# Designing a nanobody against a Bacillota helix-hairpin-helix protein

Target, a helix-hairpin-helix protein from Bacillota: MANEVTMQQKIKVISKLTDSGCDTEKKLAKLDMPSILKIKGISIPDMNVIMKLQETSKSGKLYSYLCSGSDDIEKS

Starting nanobody, numbered sequentially rather than by an antibody scheme: QLQLVESGGGLVQAGGSMRLSCAASGSVSGYFVGWHRQAPGKQRELVAAIDSDKILYDDSVKGRFTISRDNTKNTVYLQMNSLKVEDTAVYYCARGGDYDRNKLYWGQGTQVTVSS

The two are predicted to dock like this:
């Protein structure tokens, strides 16, 4: 039951984002949920990764998240 | 201003069924609505989503959970069948914003506890 998100899976999600034109952190921050749902080949795990990318980009932790196999998002 | 209120949670035996409701103070038609859950010690994660004519489920709930909506009541439902202990979590509904944002409006959550 462990669905650890690997770096490879994160890179695949980034590829889907860039293919849809979302290739900067500024665009990532503005991407809304309906647009995410319309990304070709999108799955729920992909959406969870995208939301995490948005969260970690906003908090300045994006690179750390990309480099890890897991994420310890805690207190706000 | 938008308010979302989840209801329908409680205690249920494994293999049982439960229906969650998310009542919105505004429209749910034409908006992204997602059901998320947060199990003890885990991060809150999306498990089911609906927007217009597209519905997605996480593989862990596909075939067991069904998301639906009643636009006349501004309510989104999550029908949960064949419940497992692993489904134990606080369930949250979230609706997308109107304009220009990835903003989500969240409810307060409803506890679902599945006992063996």

Every structure and binding outcome here is a computational prediction, not a measurement.

## The three binding loops

Q: Assume p.Tyr57Phe/p.Asn102Pro is introduced into the starting nanobody. Is binding predicted to drop?

A: No, it is predicted to rise, making this variant the incumbent, the best design so far. In CDR3, Pro102 trades a hydrogen bond to target Gln54 for light contact with target Ala29, Leu31, Asp32 and Gln54. CDR2 position 57 grazes target Ile44 either way. Proline may stiffen its loop, but neither edit can be credited alone.

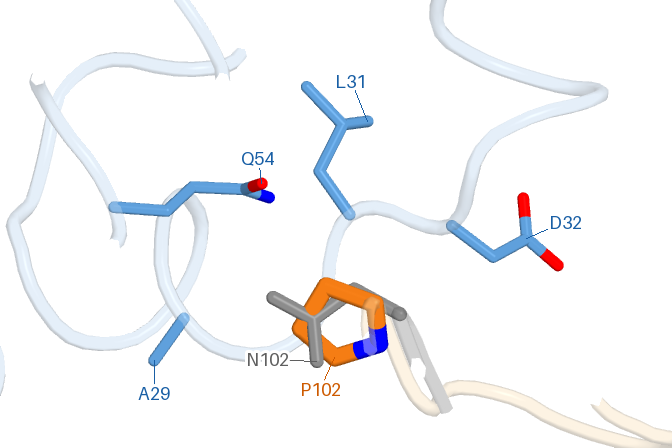
p.Asn102Pro beside target Ala29, Leu31, Asp32 and Gln54, with the old side chain gray, the new orange and target residues blue. Dashes in these pictures mark polar contacts in a single prediction; only those that persist from model to model count as bonds in the text.

Q: Would p.Lys54Arg/p.Leu56Asn be expected to bind less well than the incumbent?

A: Yes, far less well, with no reliable placement on the target. In the incumbent's CDR2, Lys54 hydrogen-bonds to the backbone of target Leu37, and Leu56 nestles against target Leu37, Ile42, Ser43 and Ile44. Polar asparagine probably suits this greasy patch poorly, though arginine may contribute.

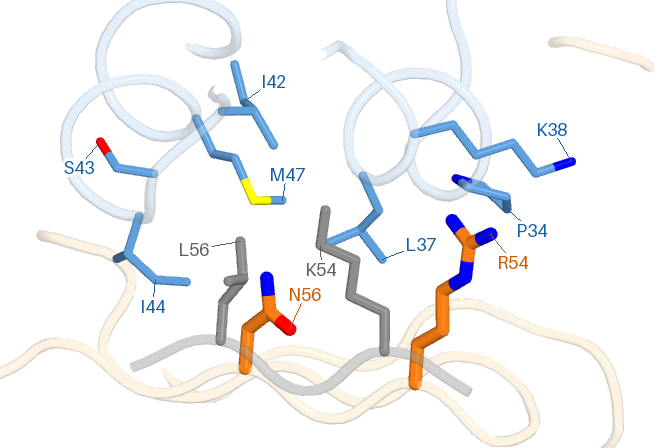
p.Lys54Arg/p.Leu56Asn near target Leu37, Ile42, Ser43 and Ile44.

Q: Would you keep or drop p.Phe32Tyr?

A: Keep it as the incumbent; predicted binding improves. This CDR1 ring still rests on target Met33 and Pro34 but leaves target Met47, while binder Asp51 leaves target Leu37. The contacts do not explain why the added hydroxyl helps.

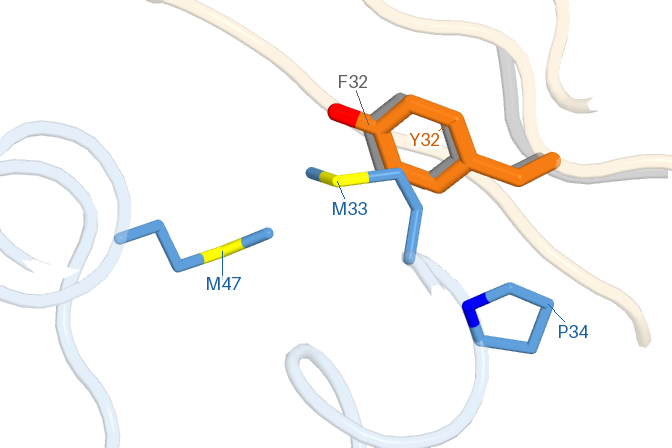
p.Phe32Tyr beside target Met33, Pro34 and Met47.

Q: Is p.Tyr99Lys/p.Arg101Ser a stronger predicted binder than the incumbent?

A: Yes, and both edits carry forward. These CDR3 positions still touch the target only lightly, but binder Asp100 gains a backbone hydrogen bond to target Asp32, and binder Tyr32 reaches target Met47. The pair may help the loop settle.

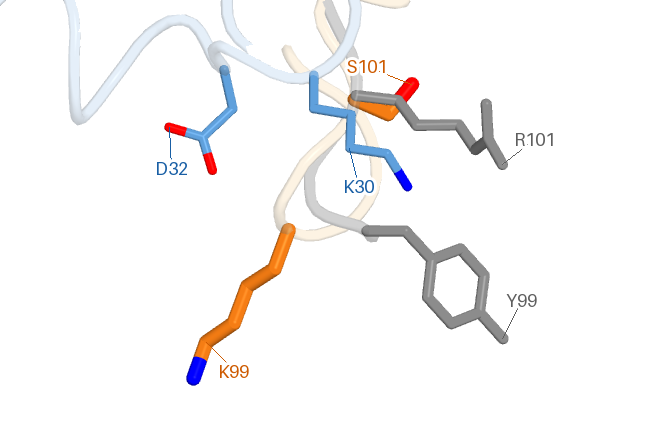
p.Tyr99Lys/p.Arg101Ser near target Lys30 and Asp32.

## CDR2's flanks and the CDR3 loop

Q: Suppose p.Lys54Met/p.Asp58Phe is introduced. Is binding predicted to fall?

A: Yes, sharply. Met54 adds target Lys38 to its contacts, Phe58 adds target Pro45, and binder Tyr32 gains target Leu37. However, binder Tyr32 and Leu56 lose target Met47 and Ile42 respectively, so the new packing may disturb the central fit.

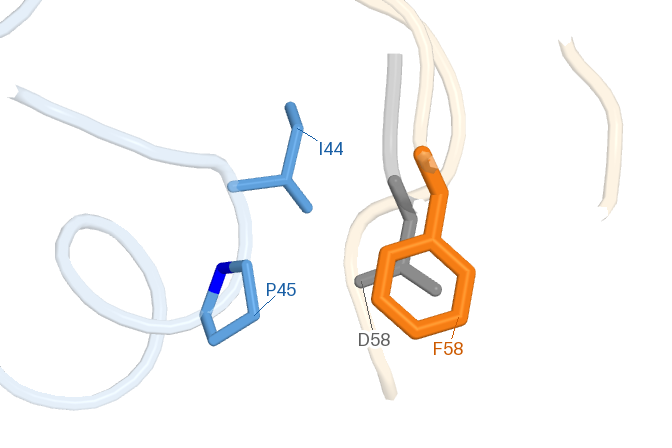
p.Asp58Phe beside target Ile44 and Pro45.

Q: Would p.Ser101Gly/p.Pro102Leu bind less well in the model?

A: Yes, much less well. The incumbent's Pro102 sits against target Ala29, Lys30 and Gln54, whereas leucine only skims that area. The hydrogen bond to target Asp32 disappears, as does packing by binder Tyr32 on target Met47 and binder Leu56 on target Ser43. Both edits plausibly loosen CDR3.

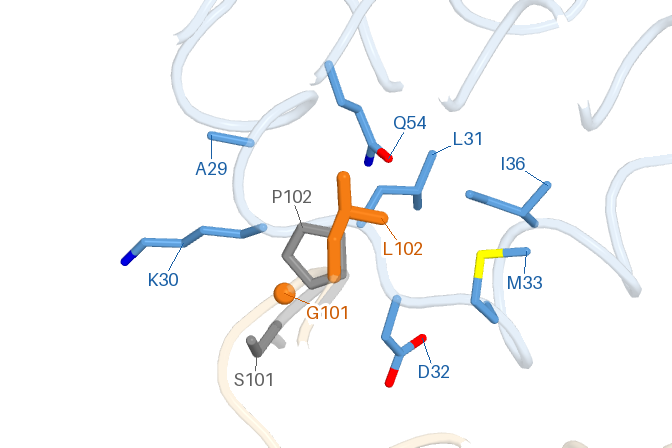
p.Ser101Gly/p.Pro102Leu near target Ala29, Lys30, Asp32 and Gln54.

Q: Should p.Phe57Tyr/p.Asp58Glu be kept or dropped?

A: Drop it; predicted binding suffers. Position 57 still brushes target Ile44 and position 58 still leans on it, leaving the decline unexplained.

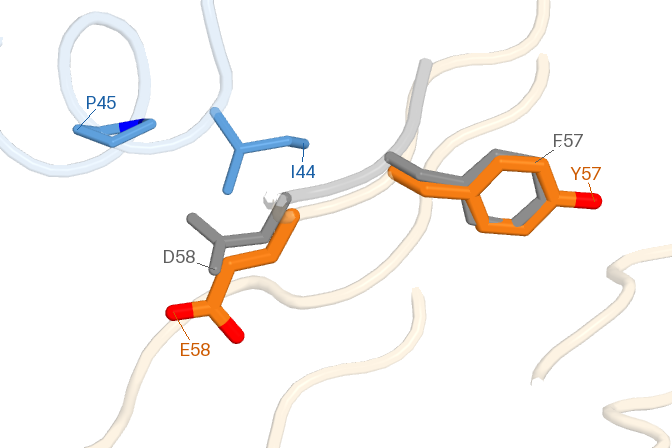
p.Phe57Tyr/p.Asp58Glu beside target Ile44 and Pro45.

Q: Is p.Ser101Gly/p.Leu104Phe predicted to bind more strongly?

A: No, more weakly. Phe104 retains target Met33 and adds target Met51, but Gly101 makes no consistent contact. Binder Asp100 loses its hydrogen bond, and binder Pro102 its packing against target Ala29. Added flexibility or bulk may displace the loop.

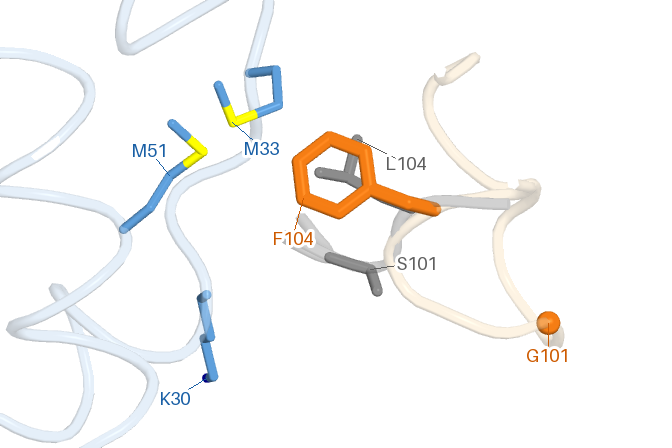
p.Ser101Gly/p.Leu104Phe near target Lys30, Met33 and Met51.

## CDR1 and CDR2 around target Leu37

Q: Assume p.Leu56Thr is introduced. Is binding expected to drop?

A: Yes, steeply. Leucine spans target Leu37, Ile42, Ser43 and Ile44; threonine retains only the last, and binder Tyr32 loses target Met47. This lone edit suggests that a shorter, more polar side chain cannot cover the patch.

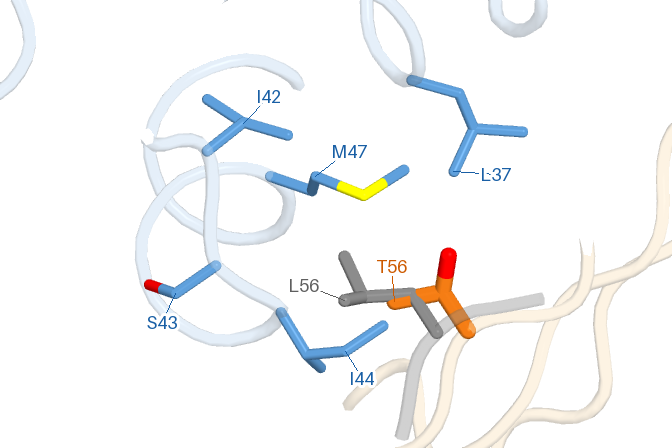
p.Leu56Thr beside target Leu37, Ile42, Ser43 and Ile44.

Q: Would p.Lys54Gly/p.Leu56Asp be predicted to bind less well?

A: Yes, far less well, and no dependable complex emerges. Glycine removes the side chain lying on target Leu37, while aspartate would put a charge against the nonpolar patch. Either could be costly.

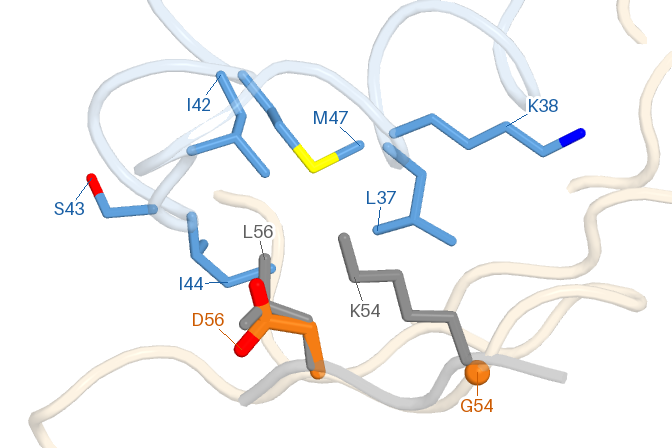
p.Lys54Gly/p.Leu56Asp overlaid on the incumbent's pose, near target Leu37, Ile42 and Ile44.

Q: Would you keep or drop p.Lys54Tyr/p.Leu56Met?

A: Drop it; modelled binding weakens. Both positions retain their partners, while binder Tyr32 exchanges target Met47 for target Leu37. Methionine's hydrophobic reach may explain why the loss is milder than in variants with a polar residue at 56.

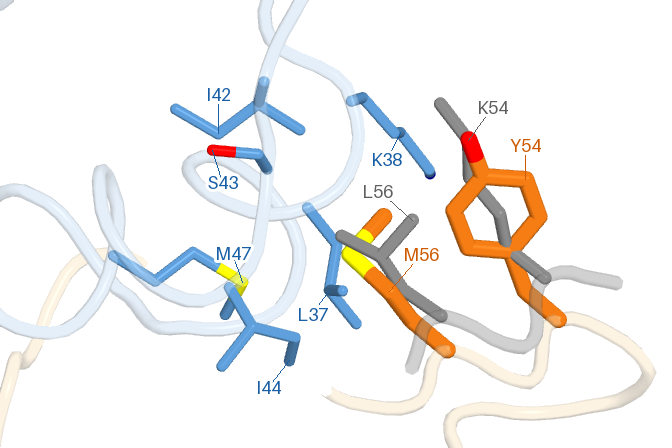
p.Lys54Tyr/p.Leu56Met near target Leu37, Ile42, Ile44 and Met47.

Q: Is p.Tyr32Gln a stronger predicted binder than the incumbent?

A: No, far weaker, and its placement is uncertain. Tyrosine covers target Met33, Pro34 and Met47. Flexible, polar glutamine probably cannot replace a broad ring on these nonpolar side chains.

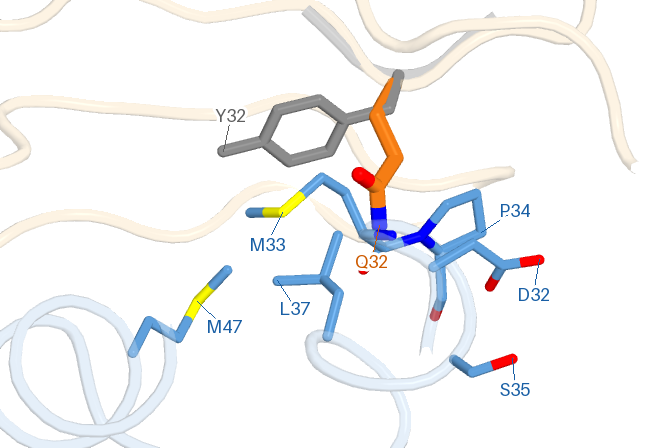
p.Tyr32Gln overlaid on the incumbent's pose, near target Met33, Pro34 and Met47.

## Across the loop surface

Q: Suppose p.Lys54Gly/p.Pro102Asn is introduced. Does predicted binding fall?

A: Yes, greatly. Asn102 hydrogen-bonds to the backbone of target Ala29, and binder Asp53 gains a salt bridge with target Lys38. But position 54 disengages, binder Leu56 loses target Ile42 and Ser43, and binder Tyr32 shifts from target Met47 to target Leu37. The new polar contacts apparently cannot compensate.

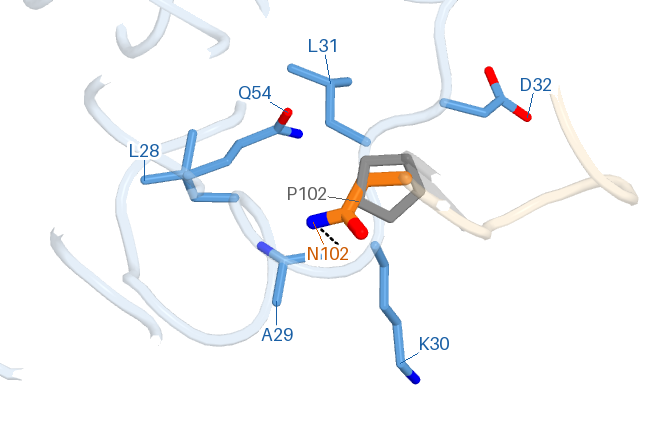
p.Pro102Asn beside target Ala29, Lys30 and Gln54.

Q: Would p.Tyr32Phe/p.Ala49Gly be expected to bind less well?

A: Yes, less well. The ring swaps target Pro34 for target Leu37, and CDR2 position 49 loses its faint contact with target Leu37 and Ile44. Binder Lys54 and Leu56 also lose some packing. This fits the earlier preference for tyrosine, though glycine may share responsibility.

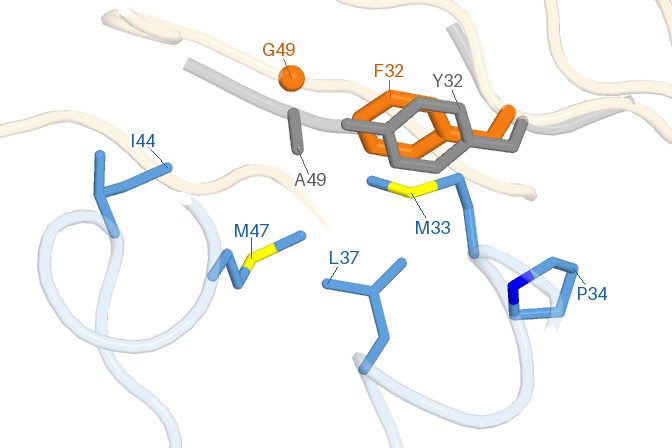
p.Tyr32Phe/p.Ala49Gly near target Met33, Pro34, Leu37 and Ile44.

Q: Should p.Tyr32Ile/p.Asp58Val be kept or dropped?

A: Drop it; predicted binding suffers badly, with no trustworthy bound arrangement. Isoleucine lacks the flat ring that covers target Met33 and Pro34, so hydrophobicity alone may be insufficient. Valine, replacing an aspartate against target Ile44, could also matter.

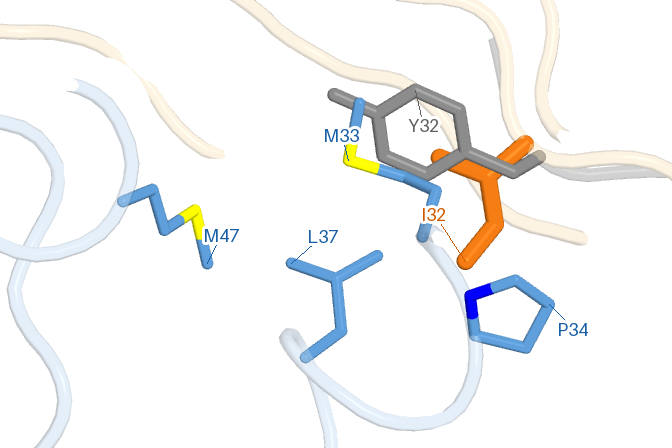
p.Tyr32Ile beside target Met33, Pro34, Leu37 and Met47.

Q: Is p.Asp58Asn/p.Pro102Ser a stronger binder in the model?

A: No, much weaker. Asn58 stays against target Ile44, while Ser102 replaces proline's packing with a hydrogen bond to the backbone of target Ala29. Binder Tyr32 loses target Met47. The cause could be the missing proline ring or the missing charge at 58.

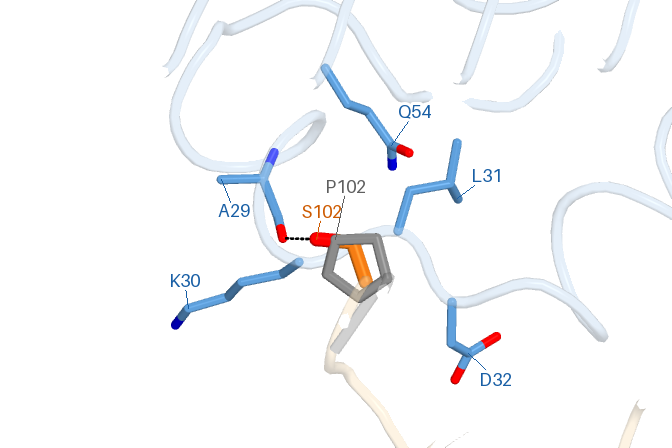
p.Pro102Ser beside target Ala29, Lys30 and Gln54.

## CDR3 around target Asp32 and Met33

Q: Assume p.Asp100Glu is introduced. Is binding predicted to drop?

A: No, it is predicted to stay about level, and the incumbent remains. Glutamate keeps the backbone hydrogen bond to target Asp32 while avoiding the close approach of two negative charges, suggesting that this repulsion costs little.

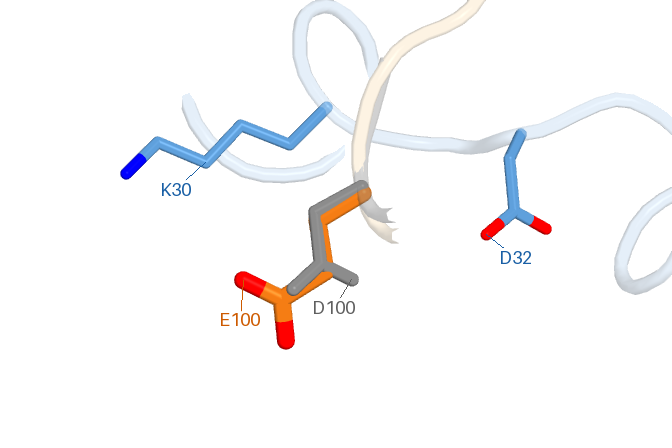
p.Asp100Glu near target Lys30 and Asp32.

Q: Would p.Phe57Tyr/p.Ser101Lys be predicted to bind less well?

A: Yes, less well. Tyr57 still grazes target Ile44, and Lys101 only brushes target Lys30 and Asp32. Binder Pro102 loses its packing against target Gln54, perhaps because the loop shifts, but the edits' effects cannot be separated.

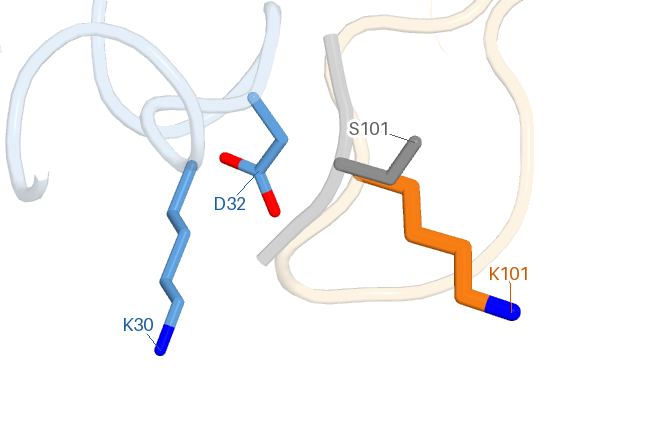
p.Ser101Lys near target Lys30 and Asp32.

Q: Would you keep or drop p.Lys99Ala/p.Leu104Met?

A: Drop it; computed binding falls sharply. Position 99 still skims target Asp32 and position 104 still meets target Met33, so the contacts offer no explanation. Losing a positive charge near the target's aspartate, or leucine's branched shape, might matter.

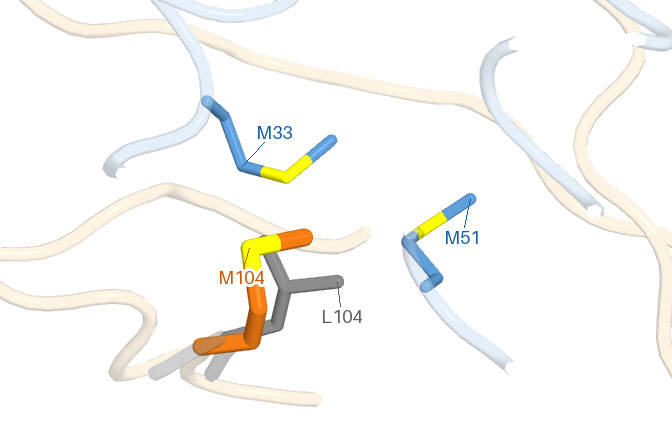
p.Leu104Met beside target Met33 and Met51.

## The whole interface

The best design carries p.Phe32Tyr/p.Tyr57Phe/p.Tyr99Lys/p.Arg101Ser/p.Asn102Pro. It is predicted to bind far better than the starting nanobody, with moderate confidence in the modelled interface.

Final sequence: QLQLVESGGGLVQAGGSMRLSCAASGSVSGYYVGWHRQAPGKQRELVAAIDSDKILFDDSVKGRFTISRDNTKNTVYLQMNSLKVEDTAVYYCARGGDKDSPKLYWGQGTQVTVSS

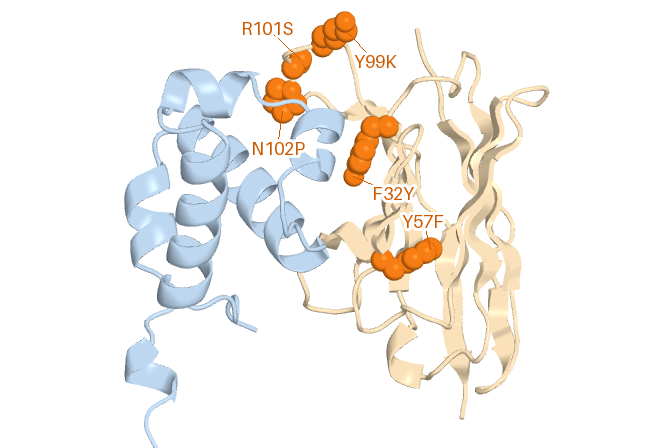
The final complex, with the target pale blue, the binder pale orange and side chains changed from the start as orange spheres.

The predictions favor a binder that covers the target's nonpolar surface with well-fitted side chains. The clearest evidence supports an aromatic ring at binder position 32, preferably tyrosine, over target Met33, Pro34 and Met47, and leucine at binder position 56 against target Leu37, Ile42, Ser43 and Ile44. The binder's unedited framework adds His36 against target Met51 and Leu46 against target Ile44, Met47 and Met51.

In CDR3, they favor Pro102 against target Ala29, Lys30 and Gln54, Leu104 against target Met33, and a backbone hydrogen bond to target Asp32 from either aspartate or glutamate at 100. Support for binder Pro102 and Leu104, like that for Lys54, Phe57, Asp58, Lys99 and Ser101, comes only from paired edits.

They argue against short polar or charged residues at binder position 56, removing the ring at 32 and, more tentatively, loosening CDR3 or trading established packing for extra bulk or new polar contacts.